Mutations in a minibinder against the TonB C-terminal domain from Aquimarina

This site posed a problem of mixed chemistry. A lysine-rich helix and a glutamate-rich loop shared the surface with exposed aromatic and aliphatic side chains, so a binder had to cover nonpolar groups while accommodating charges of both signs.

The target was the C-terminal region of TonB protein from Aquimarina: MIKRVYYISILVFTLFSCDNLVLKKENQKQVLKEKWNEIDKNQVDEPPLFEACKHVSEEEIELCFHNTINEQIGNYLQDQTITVKEPINDTIWVPLLITKDGDIVLEDFLVPDIITSQIPDFKDILEESIDNLPNVEPAHTRSTPVNTRYKLPLVISIN

The starting design was an 82-residue minibinder with three helices: SLAEEVRRLLREVLRRAYERRMRRMLEERYGEDPDDYEEEVEELAQEIAEESAEVWMEKIEARGPNAMRSTLAFLQQLLENQ

The predicted pose of the binder on its target:
């Protein structure tokens, strides 16, 4: 008699434990969200870069760097009022070195003939646009500034 | 459309980045196995990435179609290198 009541109590107790496990799983997303909201999301170990991007989360830093450079170079080139005889519509990959001292340097690359034949000073104009970029904080590894390389996809669309 | 493709790639790039950081947070800060949260990480990272992607799409669309094309190329490069 007493042993049967004991086993029934244990069985009931285990059924409540299963309900608690299901409830715990349903709450795990809320627990994860609370943990995520506790961390300092502005703590960055590596990249960059511009003052405009320093409040952007770690996940968005590469996009913010791309967007900032692309906007500034695009605006500079547009302000040059470049005209061409034949339409240009190309994406070029511009190699940039971001030095440990916070400089952005245009590295040498092959400009497509459709561009150089119609805009012989294109590299000079591009270099000027890069010289007008705002100052950048360099990337760091273990708190030490390091050089980094970045290939910028730049759309040249001139009619 | 170009905008729809950019939005799709942007969401995926951001989702992967948020997922990696959530998994790192669980392991390094809280000493937990990230695999115990696999579905919750995927869901939360997707939700945050969708919200973030729309904020960025608004900025990129305001700059015009050349910015959209440049962003597409950038995102394609990021996904190829992962």
């Amino acid at each position: 008699m007493i042993k049967r009541v004991y086993y029934i109590s244990i069985l009931v107790f285990t059924l409540f434990s299963c309900d608690n496990l299901v409830l715990k799983k349903e709450n795990q997303k809320q627990v994860l969200k609370e943990k995520w909201n506790e961390i300092d999301k502005n703590q960055v170990d590596e990249p960059p870069l511009f003052e405009a991007c320093k409040h952007v989360s770690e996940e968005e830093i590469e996009l913010c760097f791309h967007n900032t450079i692309n906007e500034q170079i695009g605006n500079y080139l547009q302000d040059q009022t470049i005209t061409v005889k034949e339409p240009i519509n190309d994406t070029i990959w511009v190699p940039l070195l971001i030095t440990k001292d916070g400089d952005i340097v245009l590295e040498d690359f092959l400009v497509p003939d459709i561009i150089t034949s119609q805009i012989p000073d294109f590299k000079d104009i591009l270099e000027e646009s890069i010289d007008n970029l705002p100052n950048v904080e360099p990337a760091h590894t273990r708190s030490t500034p390091v050089n980094t390389r970045y290939k910028l996809p730049l759309v040249i669309s001139i009619n | 459309s170009l905008a729809e493709e950019v939005r799709r790639l942007l969401r995926e790039v951001l989702r992967r980045a948020y997922e990696r950081r959530m998994r790192r947070m669980l392991e390094e800060r809280y000493g937990e196995d990230p695999d115990d949260y696999e579905e919750e990480v995927e869901e939360l990272a997707q939700e945050i990435a969708e919200e973030s992607a729309e904020v960025w799409m608004e900025k990129i669309e305001a700059r015009g179609p050349n910015a959209m094309r440049s962003t597409l190329a950038f995102l394609q490069q990021l996904l190829e290198n992962q």

Binder helix 1 lay against target W36 and the acidic loop from E58 to E60. Helix 2 ran from the target helix around L32 to the one around N67, and helix 3 reached the target strands bearing W93, P153 and V155. All structures and binding effects described here were computed, not measured. Each candidate was made from, and compared with, the best design so far, called the template. Mutations always refer to the binder.

Candidate 1. The binder was altered by R21Y, and its predicted grip on the target was loosened. On helix 1, the arginine had formed salt bridges with target E58 and E59 and a hydrogen bond to the backbone of target D40. Tyrosine still rested against target W36, E58 and E59 but made none of these polar links, which probably explained the loss.

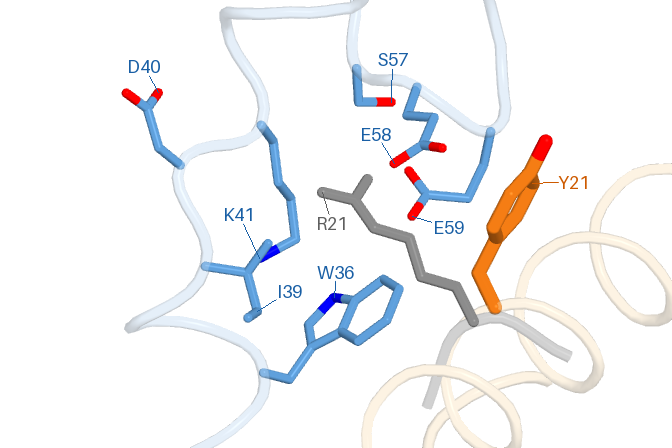
R21Y, with the old side chain in gray, the new one in orange and target residues including W36, D40, E58 and E59 in blue. Here and below, any dashes link polar atoms that lie close in one sampled model; the description keeps to bonds found in a majority of the models.

Candidate 2. According to the structural model, D36Q with F74I decreased binding. Binder position 36 kept its backbone hydrogen bond to target Q28. On helix 3, phenylalanine had sat among target E62, L63, H66 and Y150, whereas isoleucine met only H66 and P153, and nearby binder S70 lost its hydrogen bonds to those residues. The changes on helix 3 seemed the likelier cause, though neither mutation was tested alone.

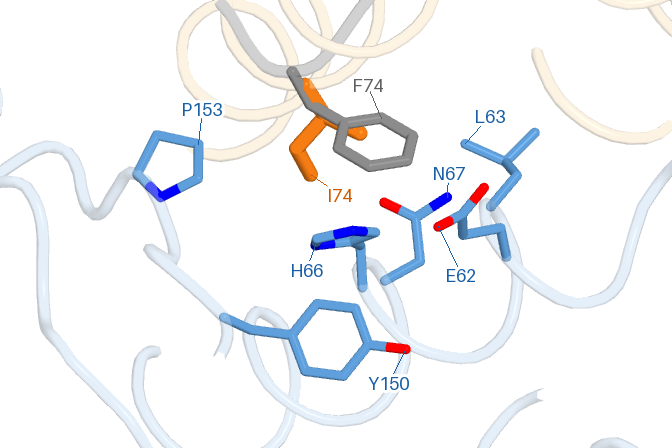
F74I beside target E62, L63, H66, Y150 and P153.

Candidate 3. Under R24G, predicted binding was roughly preserved, and the template stayed as it was. Glycine removed a salt bridge from helix 1 to target E58 and made no lasting contact of its own. The bridge may have been dispensable because binder R21 already paired with the same glutamate.

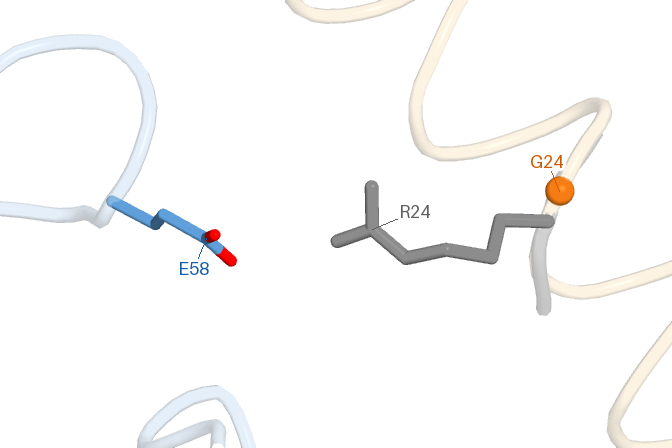
R24G beside target E58.

Candidate 4. In the variant with Y37N and F74D, the modelled interaction was weakened. The helix 2 tyrosine had covered target Q28 and L32, while asparagine only grazed Q28. Aspartate at binder position 74 hydrogen-bonded to target H66 and Y150 but no longer reached E62 or L63. Losing either aromatic ring could have been responsible.

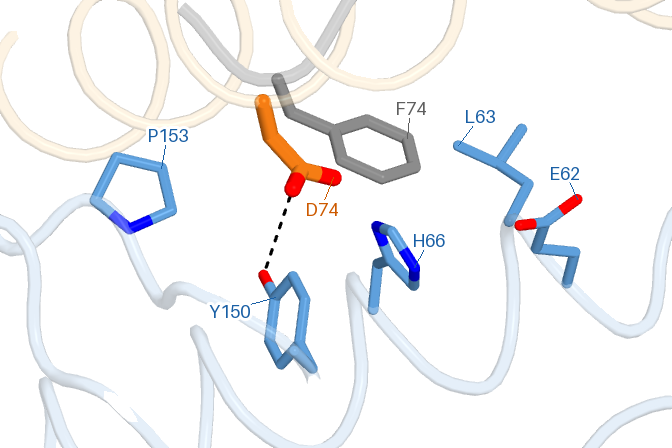
F74D among target E62, L63, H66, Y150 and P153.

Candidate 5. The binder was altered by L44V, which left its predicted grip much as it was. Leucine on helix 2 had lain against target L32 and K33. Valine kept these contacts and added target K29, while binder E47 gained a salt bridge to target K33. A smaller aliphatic group appeared sufficient, but it was not adopted.

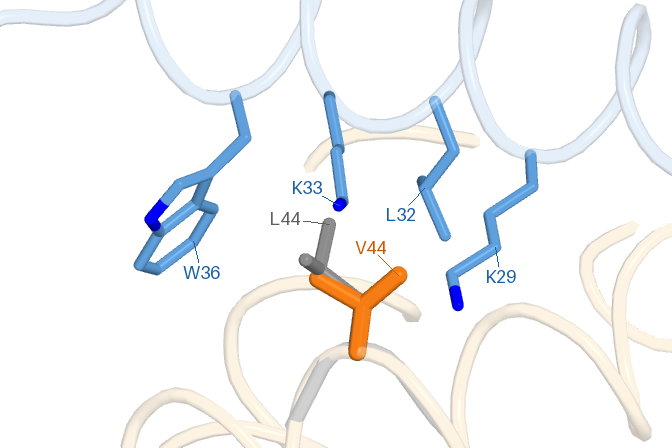
L44V against target K29, L32, K33 and W36.

Candidate 6. According to the model, N66F with R69Y decreased binding. On helix 3, phenylalanine kept the asparagine's contact with target V155 and extended to S157. Tyrosine, however, lost the arginine's hydrogen bond to target N89 and scarcely reached V155. That loss may have outweighed the added contact, although the mutations were not separated.

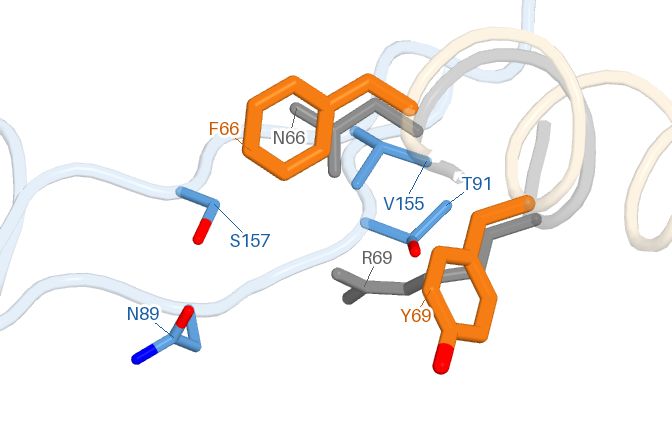
N66F and R69Y near target N89, T91, V155 and S157.

Candidate 7. Under R63Q, predicted binding was improved, and this candidate became the template. Near the end of helix 2, glutamine retained the arginine's hydrogen bond to target N67 and its contact with E71, but gave up the bond to target N70. Binder W56 gained a hydrogen bond to target E60. Since that bond had also appeared in weaker candidates, the contacts did not clearly explain the gain.

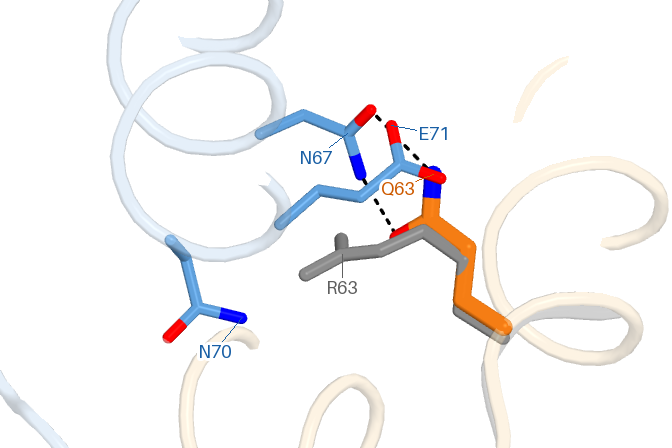
R63Q beside target N67, N70 and E71.

Candidate 8. In the Y18A variant, the computed interaction was largely preserved, and the template was retained. The helix 1 tyrosine had leaned on target W36 and E59 and hydrogen-bonded to S57 and E60. Alanine merely brushed W36 and E59. New contacts from binder L10 to target L63 and from binder L14 to target E60 may have compensated.

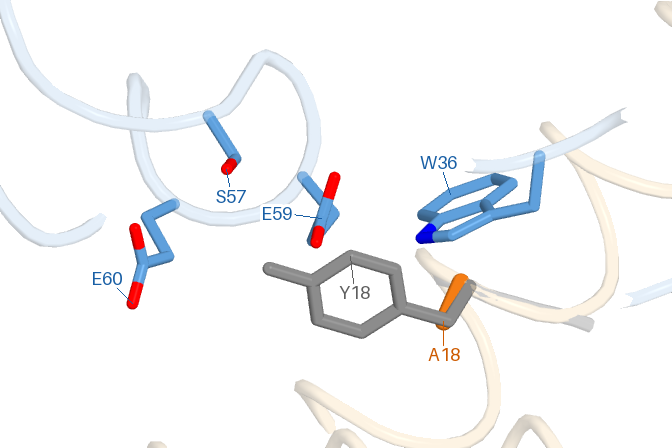
Y18A near target W36, S57, E59 and E60.

Candidate 9. The binder was altered by Y18K, and its expected grip stayed about the same. Lysine exchanged the tyrosine's hydrogen bonds and its contact with target W36 for salt bridges to target E59 and E60. The charge matched the loop, but exposed ion pairs often add little because water competes for them. The mutation was not kept.

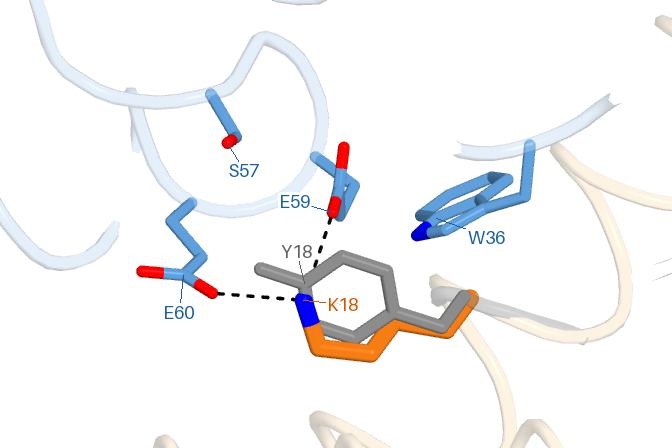
Y18K near target W36, S57, E59 and E60.

Candidate 10. According to the structural model, L14A with F74I decreased binding. Alanine removed the faint contacts that the helix 1 leucine had made with target E59 and E60. Isoleucine again touched target H66 and P153 while losing E62, L63 and Y150. The resemblance to candidate 2 pointed toward F74I without isolating it.

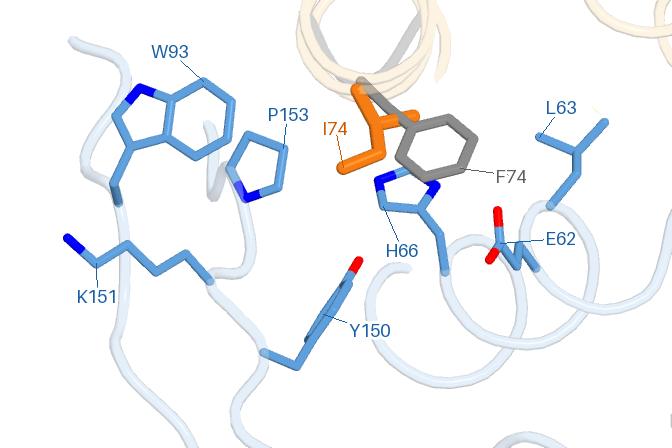
F74I among target E62, L63, H66, W93, Y150 and P153.

Candidate 11. Under A17S, predicted binding was essentially preserved, and the template did not change. Alanine and serine both sat against target E59 from helix 1. The added hydroxyl found no hydrogen-bond partner on the target, so the two small side chains seemed interchangeable.

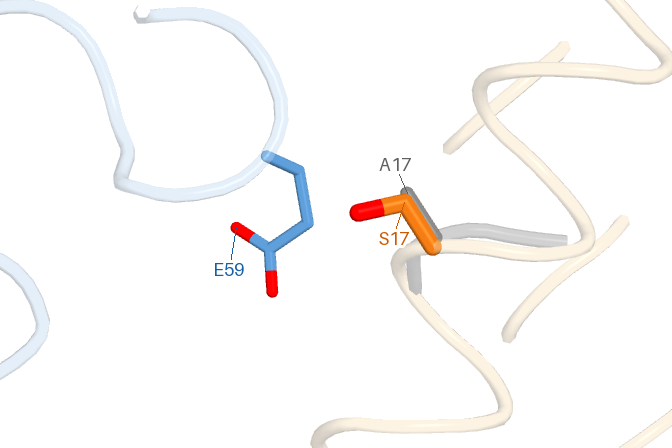
A17S beside target E59.

Candidate 12. In the F74N variant, the modelled interaction was weakened. Asparagine stayed against target H66 and hydrogen-bonded to Y150, but lost target E62 and L63. This single mutation showed that binder position 74 mattered by itself, and suggested that a hydrogen bond could not replace the broad nonpolar face of the ring.

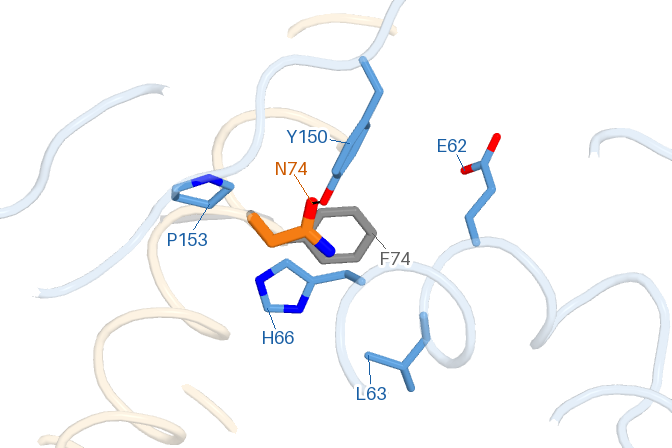
F74N among target E62, L63, H66, Y150 and P153.

Candidate 13. The binder was altered by S70D, and its predicted grip was greatly loosened. The helix 3 serine had hydrogen-bonded to target H66, N70 and the backbone of P153. Aspartate kept the bond to N70 but otherwise turned to target L154 and V155, bonding to the V155 backbone, while binder N66 lost its contact there. A larger, charged group that could not donate hydrogen bonds probably fitted poorly in the hydroxyl's place.

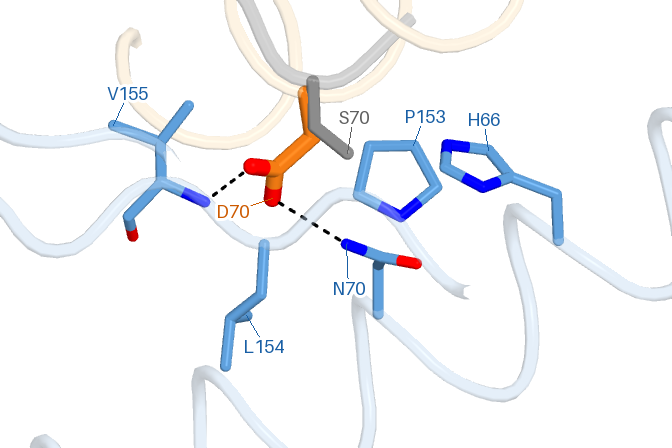
S70D among target H66, N70, P153, L154 and V155.

Candidate 14. According to the model, S52R increased binding, and it joined R63Q in the template. Serine on helix 2 had made a hydrogen bond to target E60. Arginine lay along that glutamate and formed a salt bridge with it. The gain plausibly came from adding both charge pairing and contact area without sacrificing other contacts.

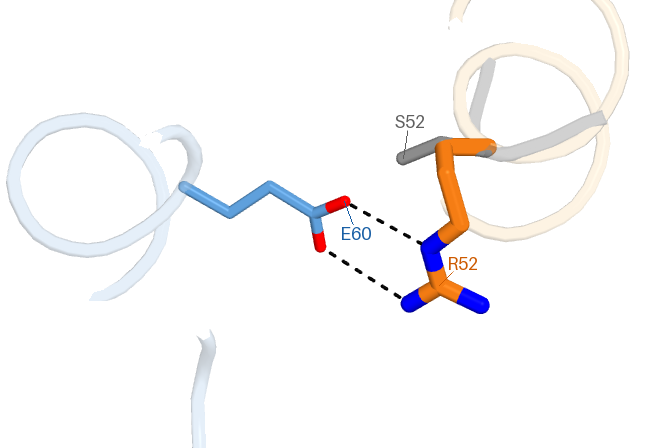
S52R beside target E60.

Candidate 15. Under Y18H, computed binding was about the same, so the template was retained. Histidine kept the tyrosine's contacts with target W36 and E59 but dropped its hydrogen bonds to S57 and E60. Together with the alanine and lysine variants, this suggested that those bonds contributed little overall.

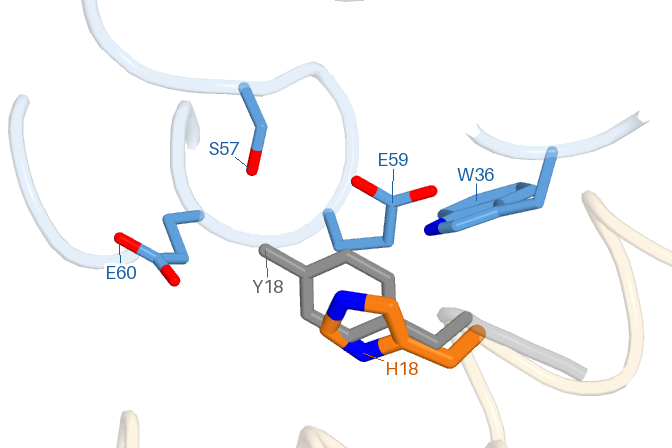
Y18H near target W36, S57, E59 and E60.

Candidate 16. In the R21L variant, the predicted interaction was severely weakened. Leucine still touched target W36 and E59, but the salt bridges to E58 and E59 and the bond to the D40 backbone were gone. Binder F74 also lost contact with target Y150. As with tyrosine, packing alone seemed unable to replace the arginine's charge and hydrogen bonding.

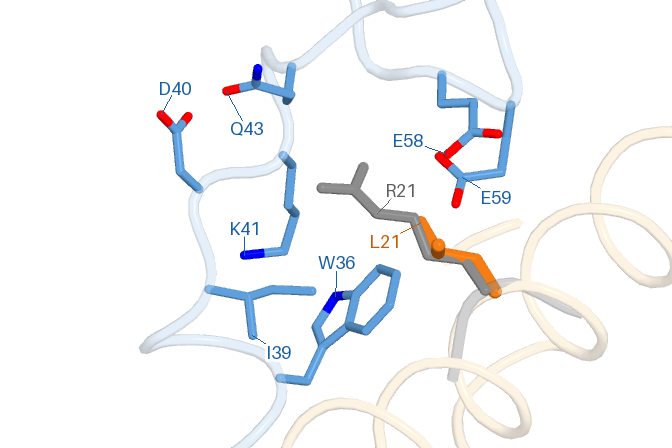
R21L among target W36, D40, K41, E58 and E59.

Candidate 17. The binder was altered by Y18H and E47F together. Its predicted grip was tightened, and both mutations entered the template. Histidine behaved as in candidate 15, where it had brought no gain, which implicated E47F, alone or in combination. Yet phenylalanine on helix 2 lost the glutamate's salt bridge to target K29 and made no persistent target contact. The effect may have been indirect, since binder L44 now reached target W36, binder R29 met target I39, and binder E40 paired with target K25.

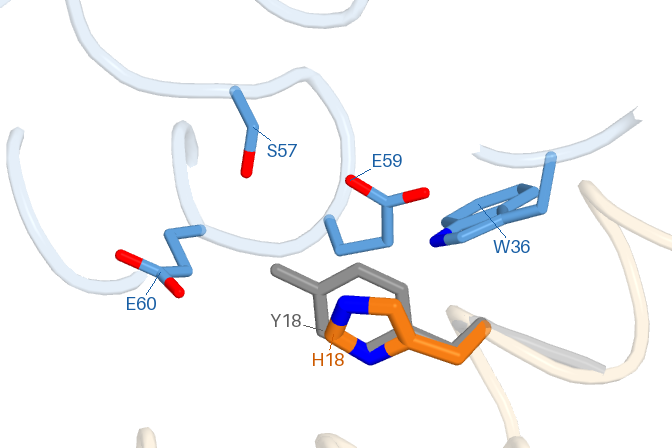
Y18H with target W36, S57, E59 and E60.

Candidate 18. According to the structural model, W56I sharply decreased binding. The helix 2 tryptophan had spanned target E60, L63, C64 and N67 and hydrogen-bonded to E60. Isoleucine touched only E60 and L63. Binder Q63 also lost its bond to target N67, and binder R21 and R52 lost packing against the acidic loop. The large ring therefore seemed to support neighbouring contacts as well as its own.

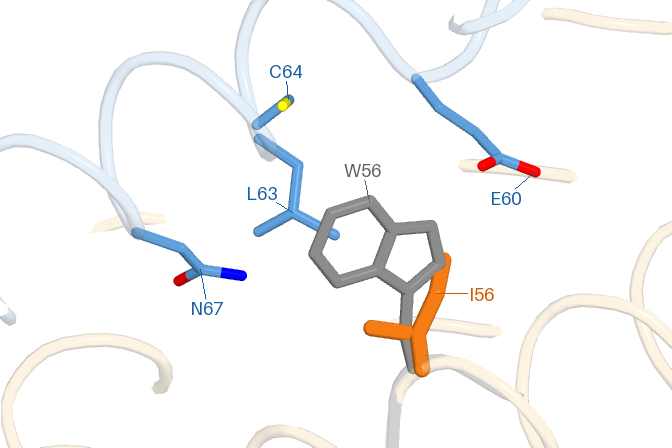
W56I beside target E60, L63, C64 and N67.

The best design overall was candidate 17, which carried Y18H, E47F, S52R and R63Q. It was predicted to bind far better than the starting design, and its interface was modelled with confidence.

Final sequence: SLAEEVRRLLREVLRRAHERRMRRMLEERYGEDPDDYEEEVEELAQFIAEERAEVWMEKIEAQGPNAMRSTLAFLQQLLENQ

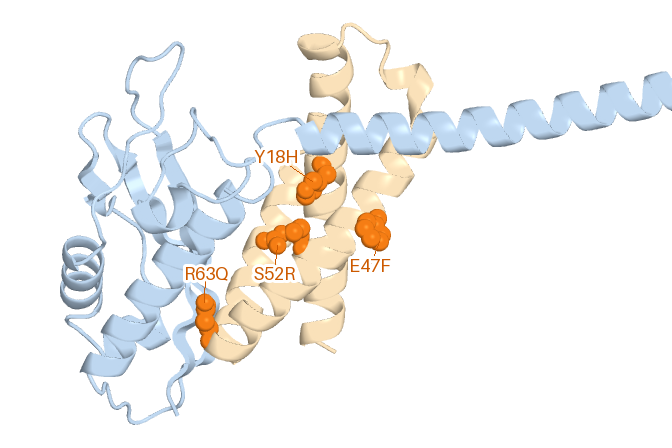
The final complex, with the target in pale blue, the binder in pale orange and side chains differing from the start as orange spheres.

Taken together, the predictions favored an interface carried by binder positions 21, 56, 70 and 74. Arginine at 21 paired with target E58 and E59, and tryptophan at 56 spread across the target helix around L63. A small hydrogen-bond donor, serine, suited position 70, and phenylalanine at 74 covered target E62, L63 and H66. Predicted binding improved further with arginine at binder position 52 facing target E60, neutral glutamine at 63, and phenylalanine at 47 in the company of histidine at 18. Binder positions 17, 18, 24 and 44 tolerated the substitutions tried.

The predictions disfavored uncharged replacements at binder position 21, smaller nonaromatic side chains at 56 or 74, aspartate at 70, and the combination of aromatic residues at 66 and 69. What the modelled target rewarded was positive charge at particular points along its acidic loop, with broad aromatic rings and a well-placed hydroxyl against the adjoining helix and strand.